# Side-chain changes in a minibinder against a Bowman-Birk domain

A phenylalanine on one of the target's helices is the most distinctive residue of this site, an aromatic ring approached by two binder helices at once. The target is a Bowman-Birk serine protease inhibitor family domain-containing protein from Panicoideae, possibly a single domain of it, and the binder has 90 residues.

Target sequence: MPTPAPAPAADCSLNCSMQCGPQCEVNRTAGLAKCDTDYVPNWNGCYDSCTSCVCPHKSACANSGCVFGNCACDHTNASSCCQWCGQALLKTYFNCRNFEDRYVPYCINNCTNDSNKNCTPG

Starting binder sequence: GSVDYDDVIEVFNALMWGPDGSSATLKISPKSEEELAEIVEEIIELFERMAKLQGRDLEVVEVPSDDPNIVPLLLRFADGREQTAELEVR

The predicted pose of the binder on its target:
Amino acid sequence: MPTPAPAPAADCSLNCSMQCGPQCEVNRTAGLAKCDTDYVPNWNGCYDSCTSCVCPHKSACANSGCVFGNCACDHTNASSCCQWCGQALLKTYFNCRNFEDRYVPYCINNCTNDSNKNCTPG
Amino acid sequence: GSVDYDDVIEVFNALMWGPDGSSATLKISPKSEEELAEIVEEIIELFERMAKLQGRDLEVVEVPSDDPNIVPLLLRFADGREQTAELEVR
Repeated sequence: MPTPAPAPAADCSLNCSMQCGPQCEVNRTAGLAKCDTDYVPNWNGCYDSCTSCVCPHKSACANSGCVFGNCACDHTNASSCCQWCGQALLKTYFNCRNFEDRYVPYCINNCTNDSNKNCTPG
Repeated sequence: GSVDYDDVIEVFNALMWGPDGSSATLKISPKSEEELAEIVEEIIELFERMAKLQGRDLEVVEVPSDDPNIVPLLLRFADGREQTAELEVR
């Protein structure tokens, strides 16, 4: 199968577009990684807040057996908090990812416009 | 994205935290057999991603169905629960 011809090196506008794609992909990948790394701390904060409100005593939820990723423990209040936080933060997580994906066209447009300003021959 | 993430999340939550043997239905509208295969693969990847995010090992297996309008997915969690997601083709 024939290999596509390389873009002309002297075409500043085309070169700007080719550079912006990879740069904006790096930004997307970094944002997606942040969505991933934020999940567990956000869950822990949610779980601590929820159990502080619904457990009659701190010891009532202590050693419940509920942990991040496993809400099938014997303590009703702790189990409810564990599940609620998981459900709520999955939507937040996918909204985070969706933002990063939807932003890519805007990233490319902004990058292209900025590069064209620097590329215009005087 | 050809699937509604909110619907997939709702099904995952029902199966992830439901008792052993739970099932939930997800409605899908593929335009072709090729799109059906793409949608099934995407849903499997979303389930696996949500389980990984929750720190859980999950195996998803497509199983045969007597009903041509149903694509059953077996979700086998590491805790031994086996759950079913029924993808209903409309």

All structures and effects on binding are computed, not measured.

That phenylalanine, F94, lies near the target's L90, K91 and Y93. The binder's helix 1 runs from F94 toward target Q87 and Q83, while helix 2 covers target L90, Y93 and Y39. Each design is made from and compared with the baseline, the best design so far.

## 1. N13A

N13A is predicted to boost binding. Asparagine and alanine at this helix 1 position both rest against target Q87, so the contacts alone do not explain the gain. Alanine may fit more easily and favor the helix. This design becomes the baseline.

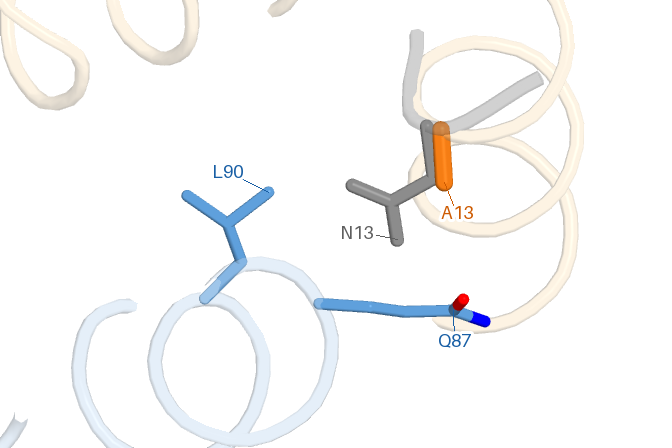
N13A near target Q87 and L90, with the old side chain in gray, the new one in orange and target residues in blue. Throughout, dashed lines are the polar contacts of just the one model drawn; the discussion ignores those that don't recur across predictions.

## 2. R49I

R49I leaves predicted binding about the same. The helix 2 arginine touches target Y93 and F94 but sits near the like charge of target R97. Isoleucine removes that charge and keeps only the F94 contact, so relief and loss may cancel. The baseline retains R49.

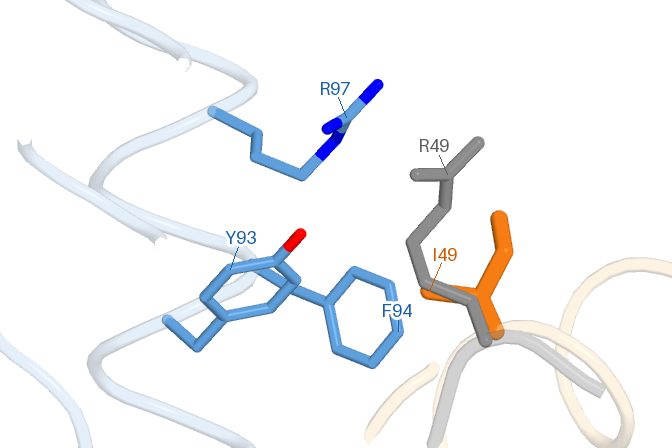
R49I with target Y93, F94 and R97.

## 3. M50A

For M50A, in helix 2, the predicted effect is negative. Alanine still touches target L90 and F94, but probably fills less of the space between them. New contacts elsewhere, binder Y5 with target N98 and a salt bridge from binder D6 to target K91, do not compensate. Methionine stays.

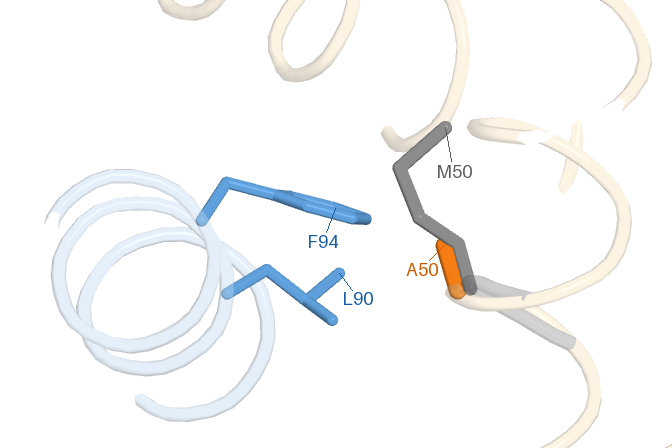
M50A beside target L90 and F94.

## 4. L53A

L53A is computed to be highly unfavorable. The helix 2 leucine nestles among target Y39, L90 and Y93, and with alanine the binder cannot be placed reliably. A methyl group is probably too small for this hydrophobic recess, and the change is dropped.

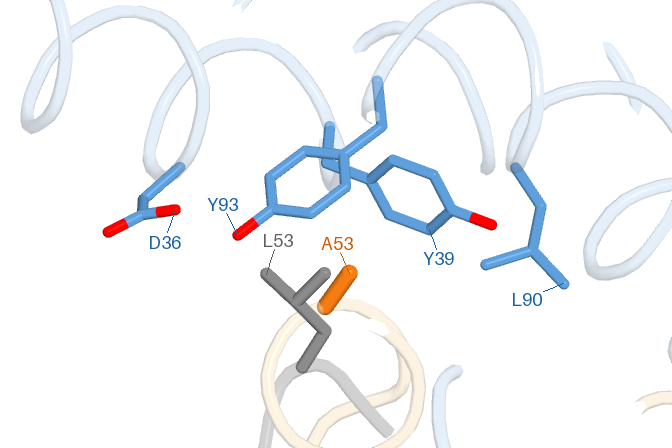
L53A among target D36, Y39, L90 and Y93.

## 5. I9L

I9L is predicted to diminish binding sharply. In helix 1, isoleucine meets target L90, K91 and F94, whereas leucine no longer reaches F94. The two are isomers, which suggests that the position of the branch matters here. The baseline is unchanged.

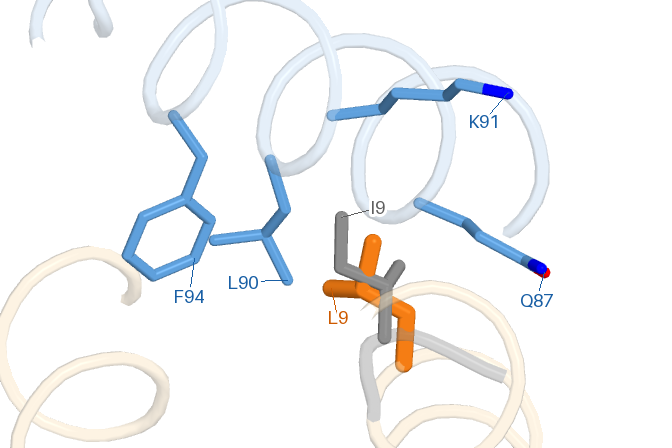
I9L with target Q87, L90, K91 and F94.

## 6. I9E/F12R

The predicted effect of I9E/F12R is strongly negative. Both original helix 1 residues cover target L90, with binder I9 also touching target K91 and F94, and the new design has no dependable binding geometry. Charges are likely costly on this nonpolar surface, although the two effects cannot be separated. Neither change is kept.

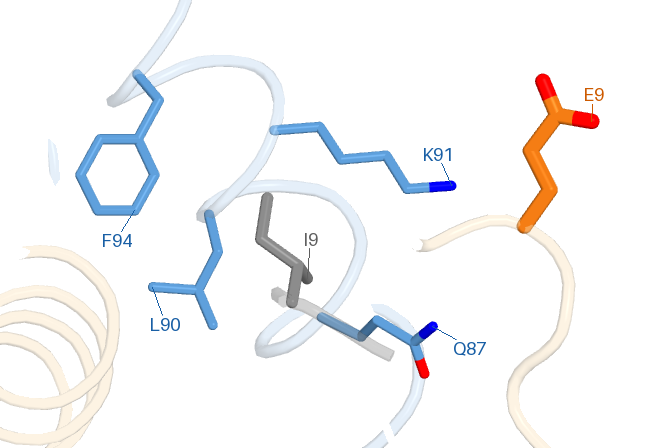
I9E, laid onto the earlier design's pose, near target Q87, L90, K91 and F94.

## 7. W17Q

W17Q is computed to be unfavorable. The helix 1 tryptophan spreads across target C71, Q83, G86 and Q87, while glutamine reaches only Q83. A broad ring probably suits the flat surface at the glycine, so tryptophan remains.

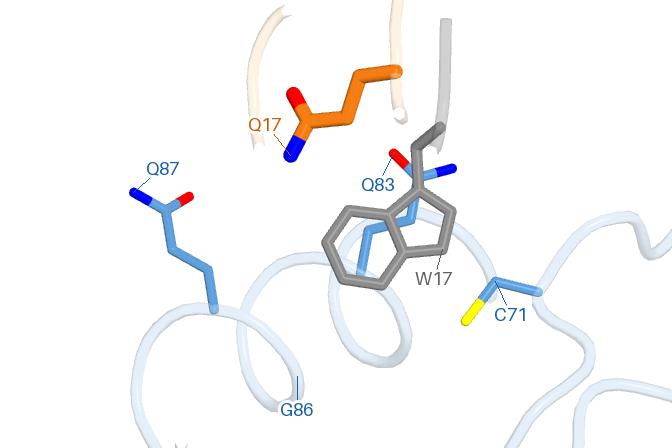
W17Q against target C71, Q83, G86 and Q87.

## 8. L53Y

With L53Y, predicted binding falls steeply. The leucine's contacts with target Y39, L90 and Y93 give way to an uncertain arrangement of the two chains. Tyrosine may be too long and rigid for the recess, and it is not adopted.

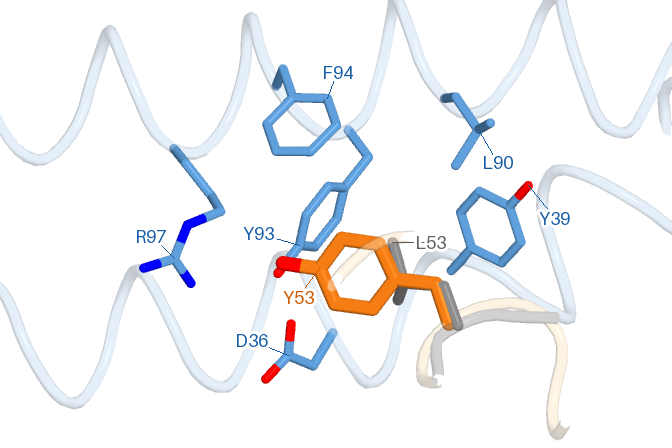
L53Y, laid onto the earlier design's pose, with target D36, Y39, L90, Y93, F94 and R97.

## 9. L53S

L53S also has a large negative predicted effect, with no well-defined complex. Small, polar serine presumably cannot replace the hydrocarbon that leucine supplies to target Y39, L90 and Y93. The baseline stands.

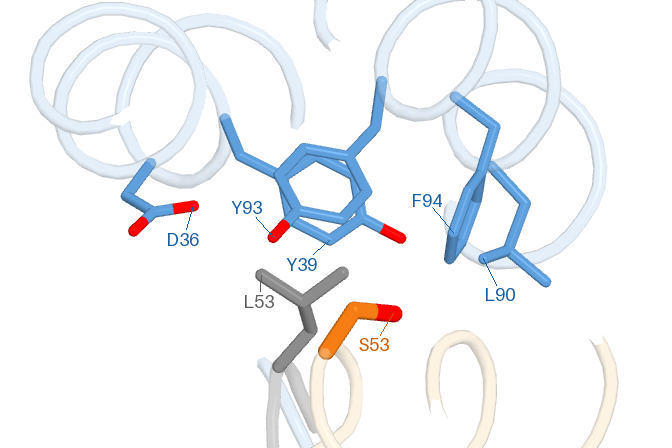
L53S near target D36, Y39, L90, Y93 and F94.

## 10. M50L

M50L is predicted to diminish binding greatly. Methionine lies along target L90 and F94, but with leucine the binder's placement becomes doubtful. Together with M50A, this suggests a need for a long, flexible, unbranched chain. The change is discarded.

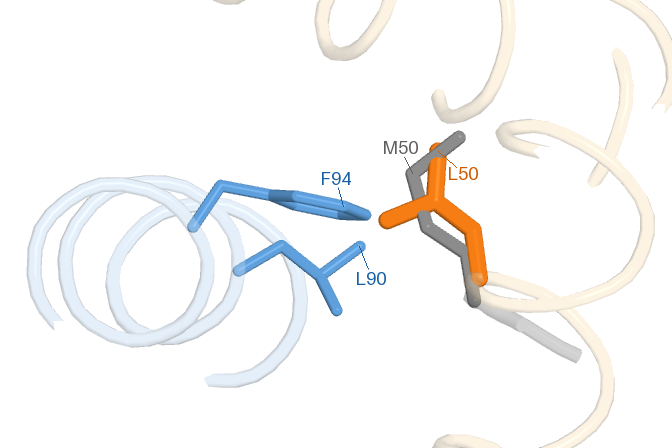
M50L next to target L90 and F94.

## 11. L53K

L53K is computed to be very unfavorable. The binder shifts, and lysine trades target Y39, L90 and Y93 for a hydrogen bond to N27, a salt bridge with E100 and contact with F99 and Y103. Binder Y5 gains target N98, while binder R56 loses its hydrogen bond to the target's G69 backbone. The recess apparently does not accommodate a charge, and leucine stays.

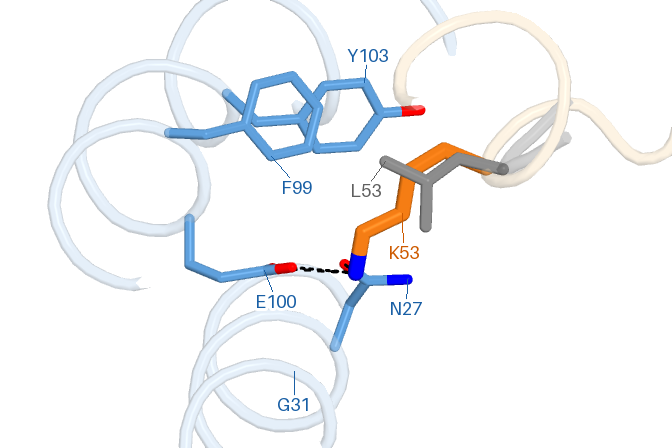
L53K, with the old binder laid onto the new pose, near target N27, G31, F99, E100 and Y103.

## 12. Q54R

For Q54R, the predicted effect is severely negative. The helix 2 glutamine forms a hydrogen bond with target Y39, whereas the arginine design yields no trustworthy pose. Arginine's extra length or charge may not fit here, and glutamine is retained.

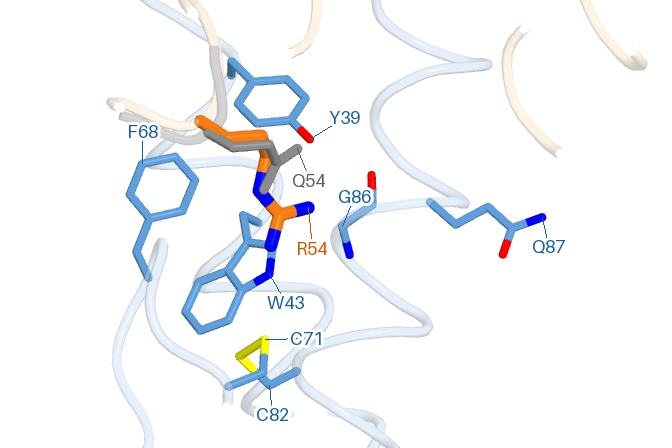
Q54R, laid onto the earlier design's pose, with target Y39, W43, F68, C71, C82, G86 and Q87.

## 13. I9F

I9F is predicted to diminish binding by a wide margin. Isoleucine fits against target L90, K91 and F94, but phenylalanine leaves the interface unresolved. As with leucine, hydrophobicity alone seems insufficient, and the ring may crowd these neighbors. The change is set aside.

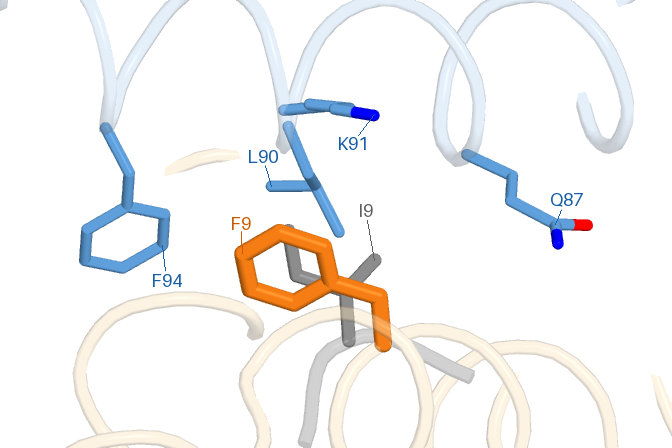
I9F among target Q87, L90, K91 and F94.

## 14. W17I

W17I is computed to be strongly unfavorable, and the binder has no reliable position. Compact isoleucine, like glutamine, probably cannot span target C71, Q83, G86 and Q87 as the indole ring does. The baseline keeps W17.

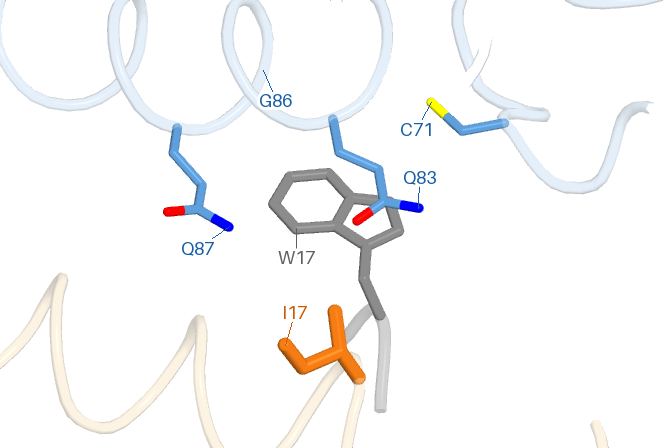
W17I beside target C71, Q83, G86 and Q87.

## 15. F12L/W17Q

F12L/W17Q has a large negative predicted effect. Helix 1 gives up the ring on target L90 and the ring spanning target C71, Q83, G86 and Q87, and the pose becomes uncertain. The drop exceeds that of W17Q alone, suggesting that binder F12 contributes, at least once the tryptophan is gone. Neither change is carried forward.

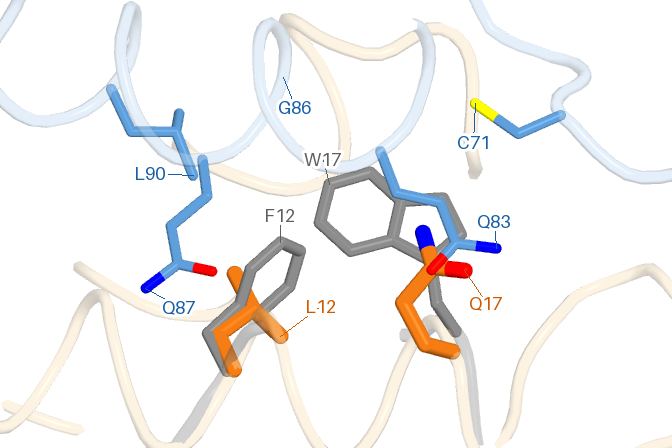
F12L/W17Q, laid onto the earlier design's pose, with target C71, Q83, G86, Q87 and L90.

## 16. I9V/E10D

I9V/E10D, in helix 1, is predicted to boost binding. Valine keeps isoleucine's contacts with target L90, K91 and F94 and adds Q87. Where glutamate only grazes target Q87, aspartate forms a hydrogen bond with it and a salt bridge with target K91. Binder D6 also meets target K91, and binder R49 gains a hydrogen bond to target Y93.

Valine preserves the branch next to the backbone, and the shorter acid may be better placed, but neither can be credited alone. Both enter the baseline.

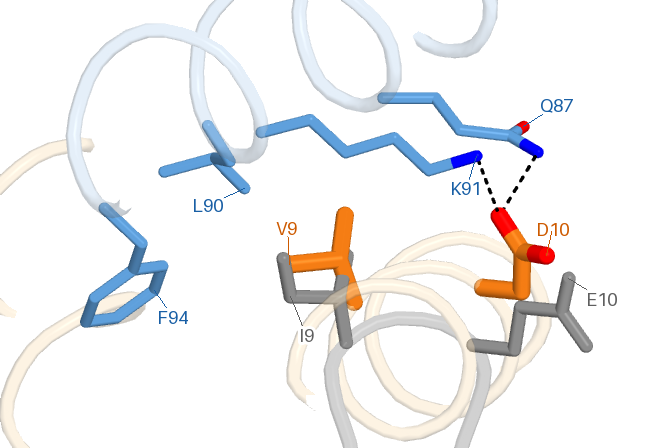
I9V/E10D with target Q87, L90, K91 and F94.

## 17. G55T

The predicted effect of G55T is neutral. Glycine in the loop after helix 2 has no consistent target partner, and threonine only brushes target F68 and G69, probably too lightly to matter. Glycine is kept.

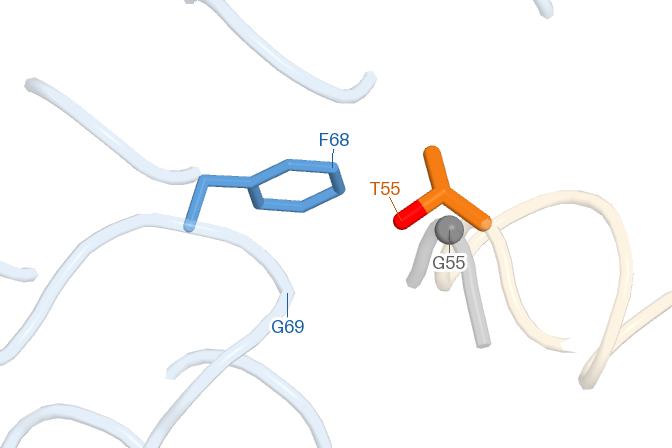
G55T near target F68 and G69.

## 18. L46A

L46A is computed to be favorable. Both side chains at this helix 2 position touch target F94, and binder R49 loses its hydrogen bond to target Y93, so the contacts do not account for the gain. Alanine may simply leave the ring more room. This design becomes the baseline.

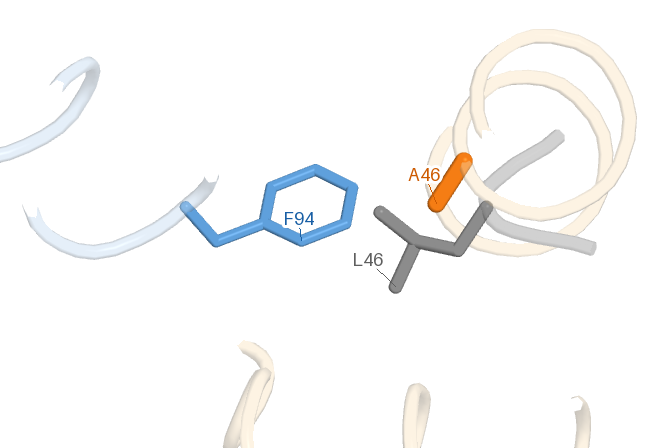
L46A beside target F94.

## 19. A13R

For A13R, the predicted effect is strongly negative. Arginine still touches target Q87, but binder V9 loses contact with that residue, binder D10 loses its hydrogen bond to it, and binder W17 leaves target G86. Together with N13A, this suggests that bulk here hinders the close approach of helix 1. Alanine remains.

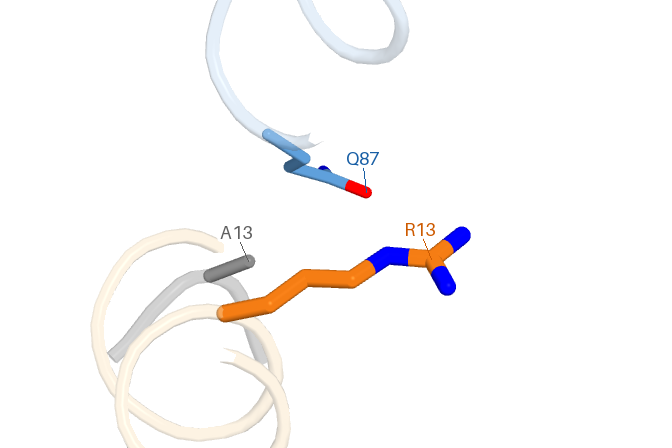
A13R against target Q87.

## The best design and what the target favors

The best design carries I9V/E10D/N13A/L46A. It is predicted to bind far better than the starting design, with a confidently modelled interface.

Final binder sequence: GSVDYDDVVDVFAALMWGPDGSSATLKISPKSEEELAEIVEEIIEAFERMAKLQGRDLEVVEVPSDDPNIVPLLLRFADGREQTAELEVR

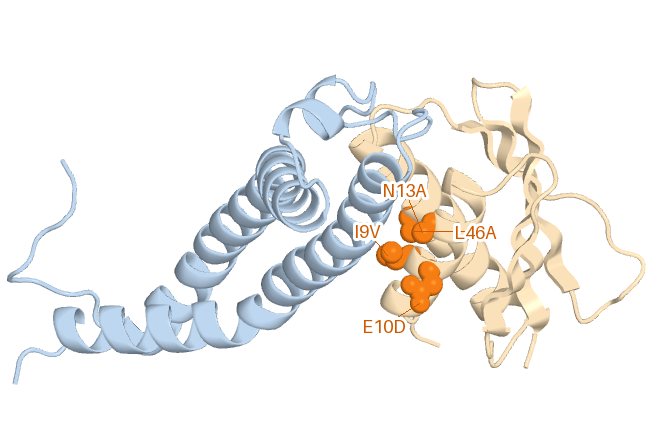
The final complex, with the target in pale blue, the binder in pale orange and side chains that differ from the start as orange spheres.

The predictions favor a closely fitted hydrophobic core over target L90 and F94. On the binder, that means valine or isoleucine at position 9, methionine at 50 and probably phenylalanine at 12. Leucine at 53 fills the recess formed by target Y39, L90 and Y93, and tryptophan at 17 covers the patch around target G86. Alanine is preferred at binder positions 13 and 46, facing target Q87 and F94 respectively.

Polar contacts border this core in the favored model. Binder Q54 bonds to target Y39, binder R56 to the target's G69 backbone, and binder D10, assessed only alongside V9, to target Q87 and K91. Binder positions 49 and 55 tolerate the changes tried.

The predictions argue against arginine at binder positions 13 and 54, smaller side chains at 17, and small, aromatic or charged replacements at 53. They also disfavor seemingly conservative swaps to leucine at 9 and 50, where shape appears to matter as much as hydrophobicity.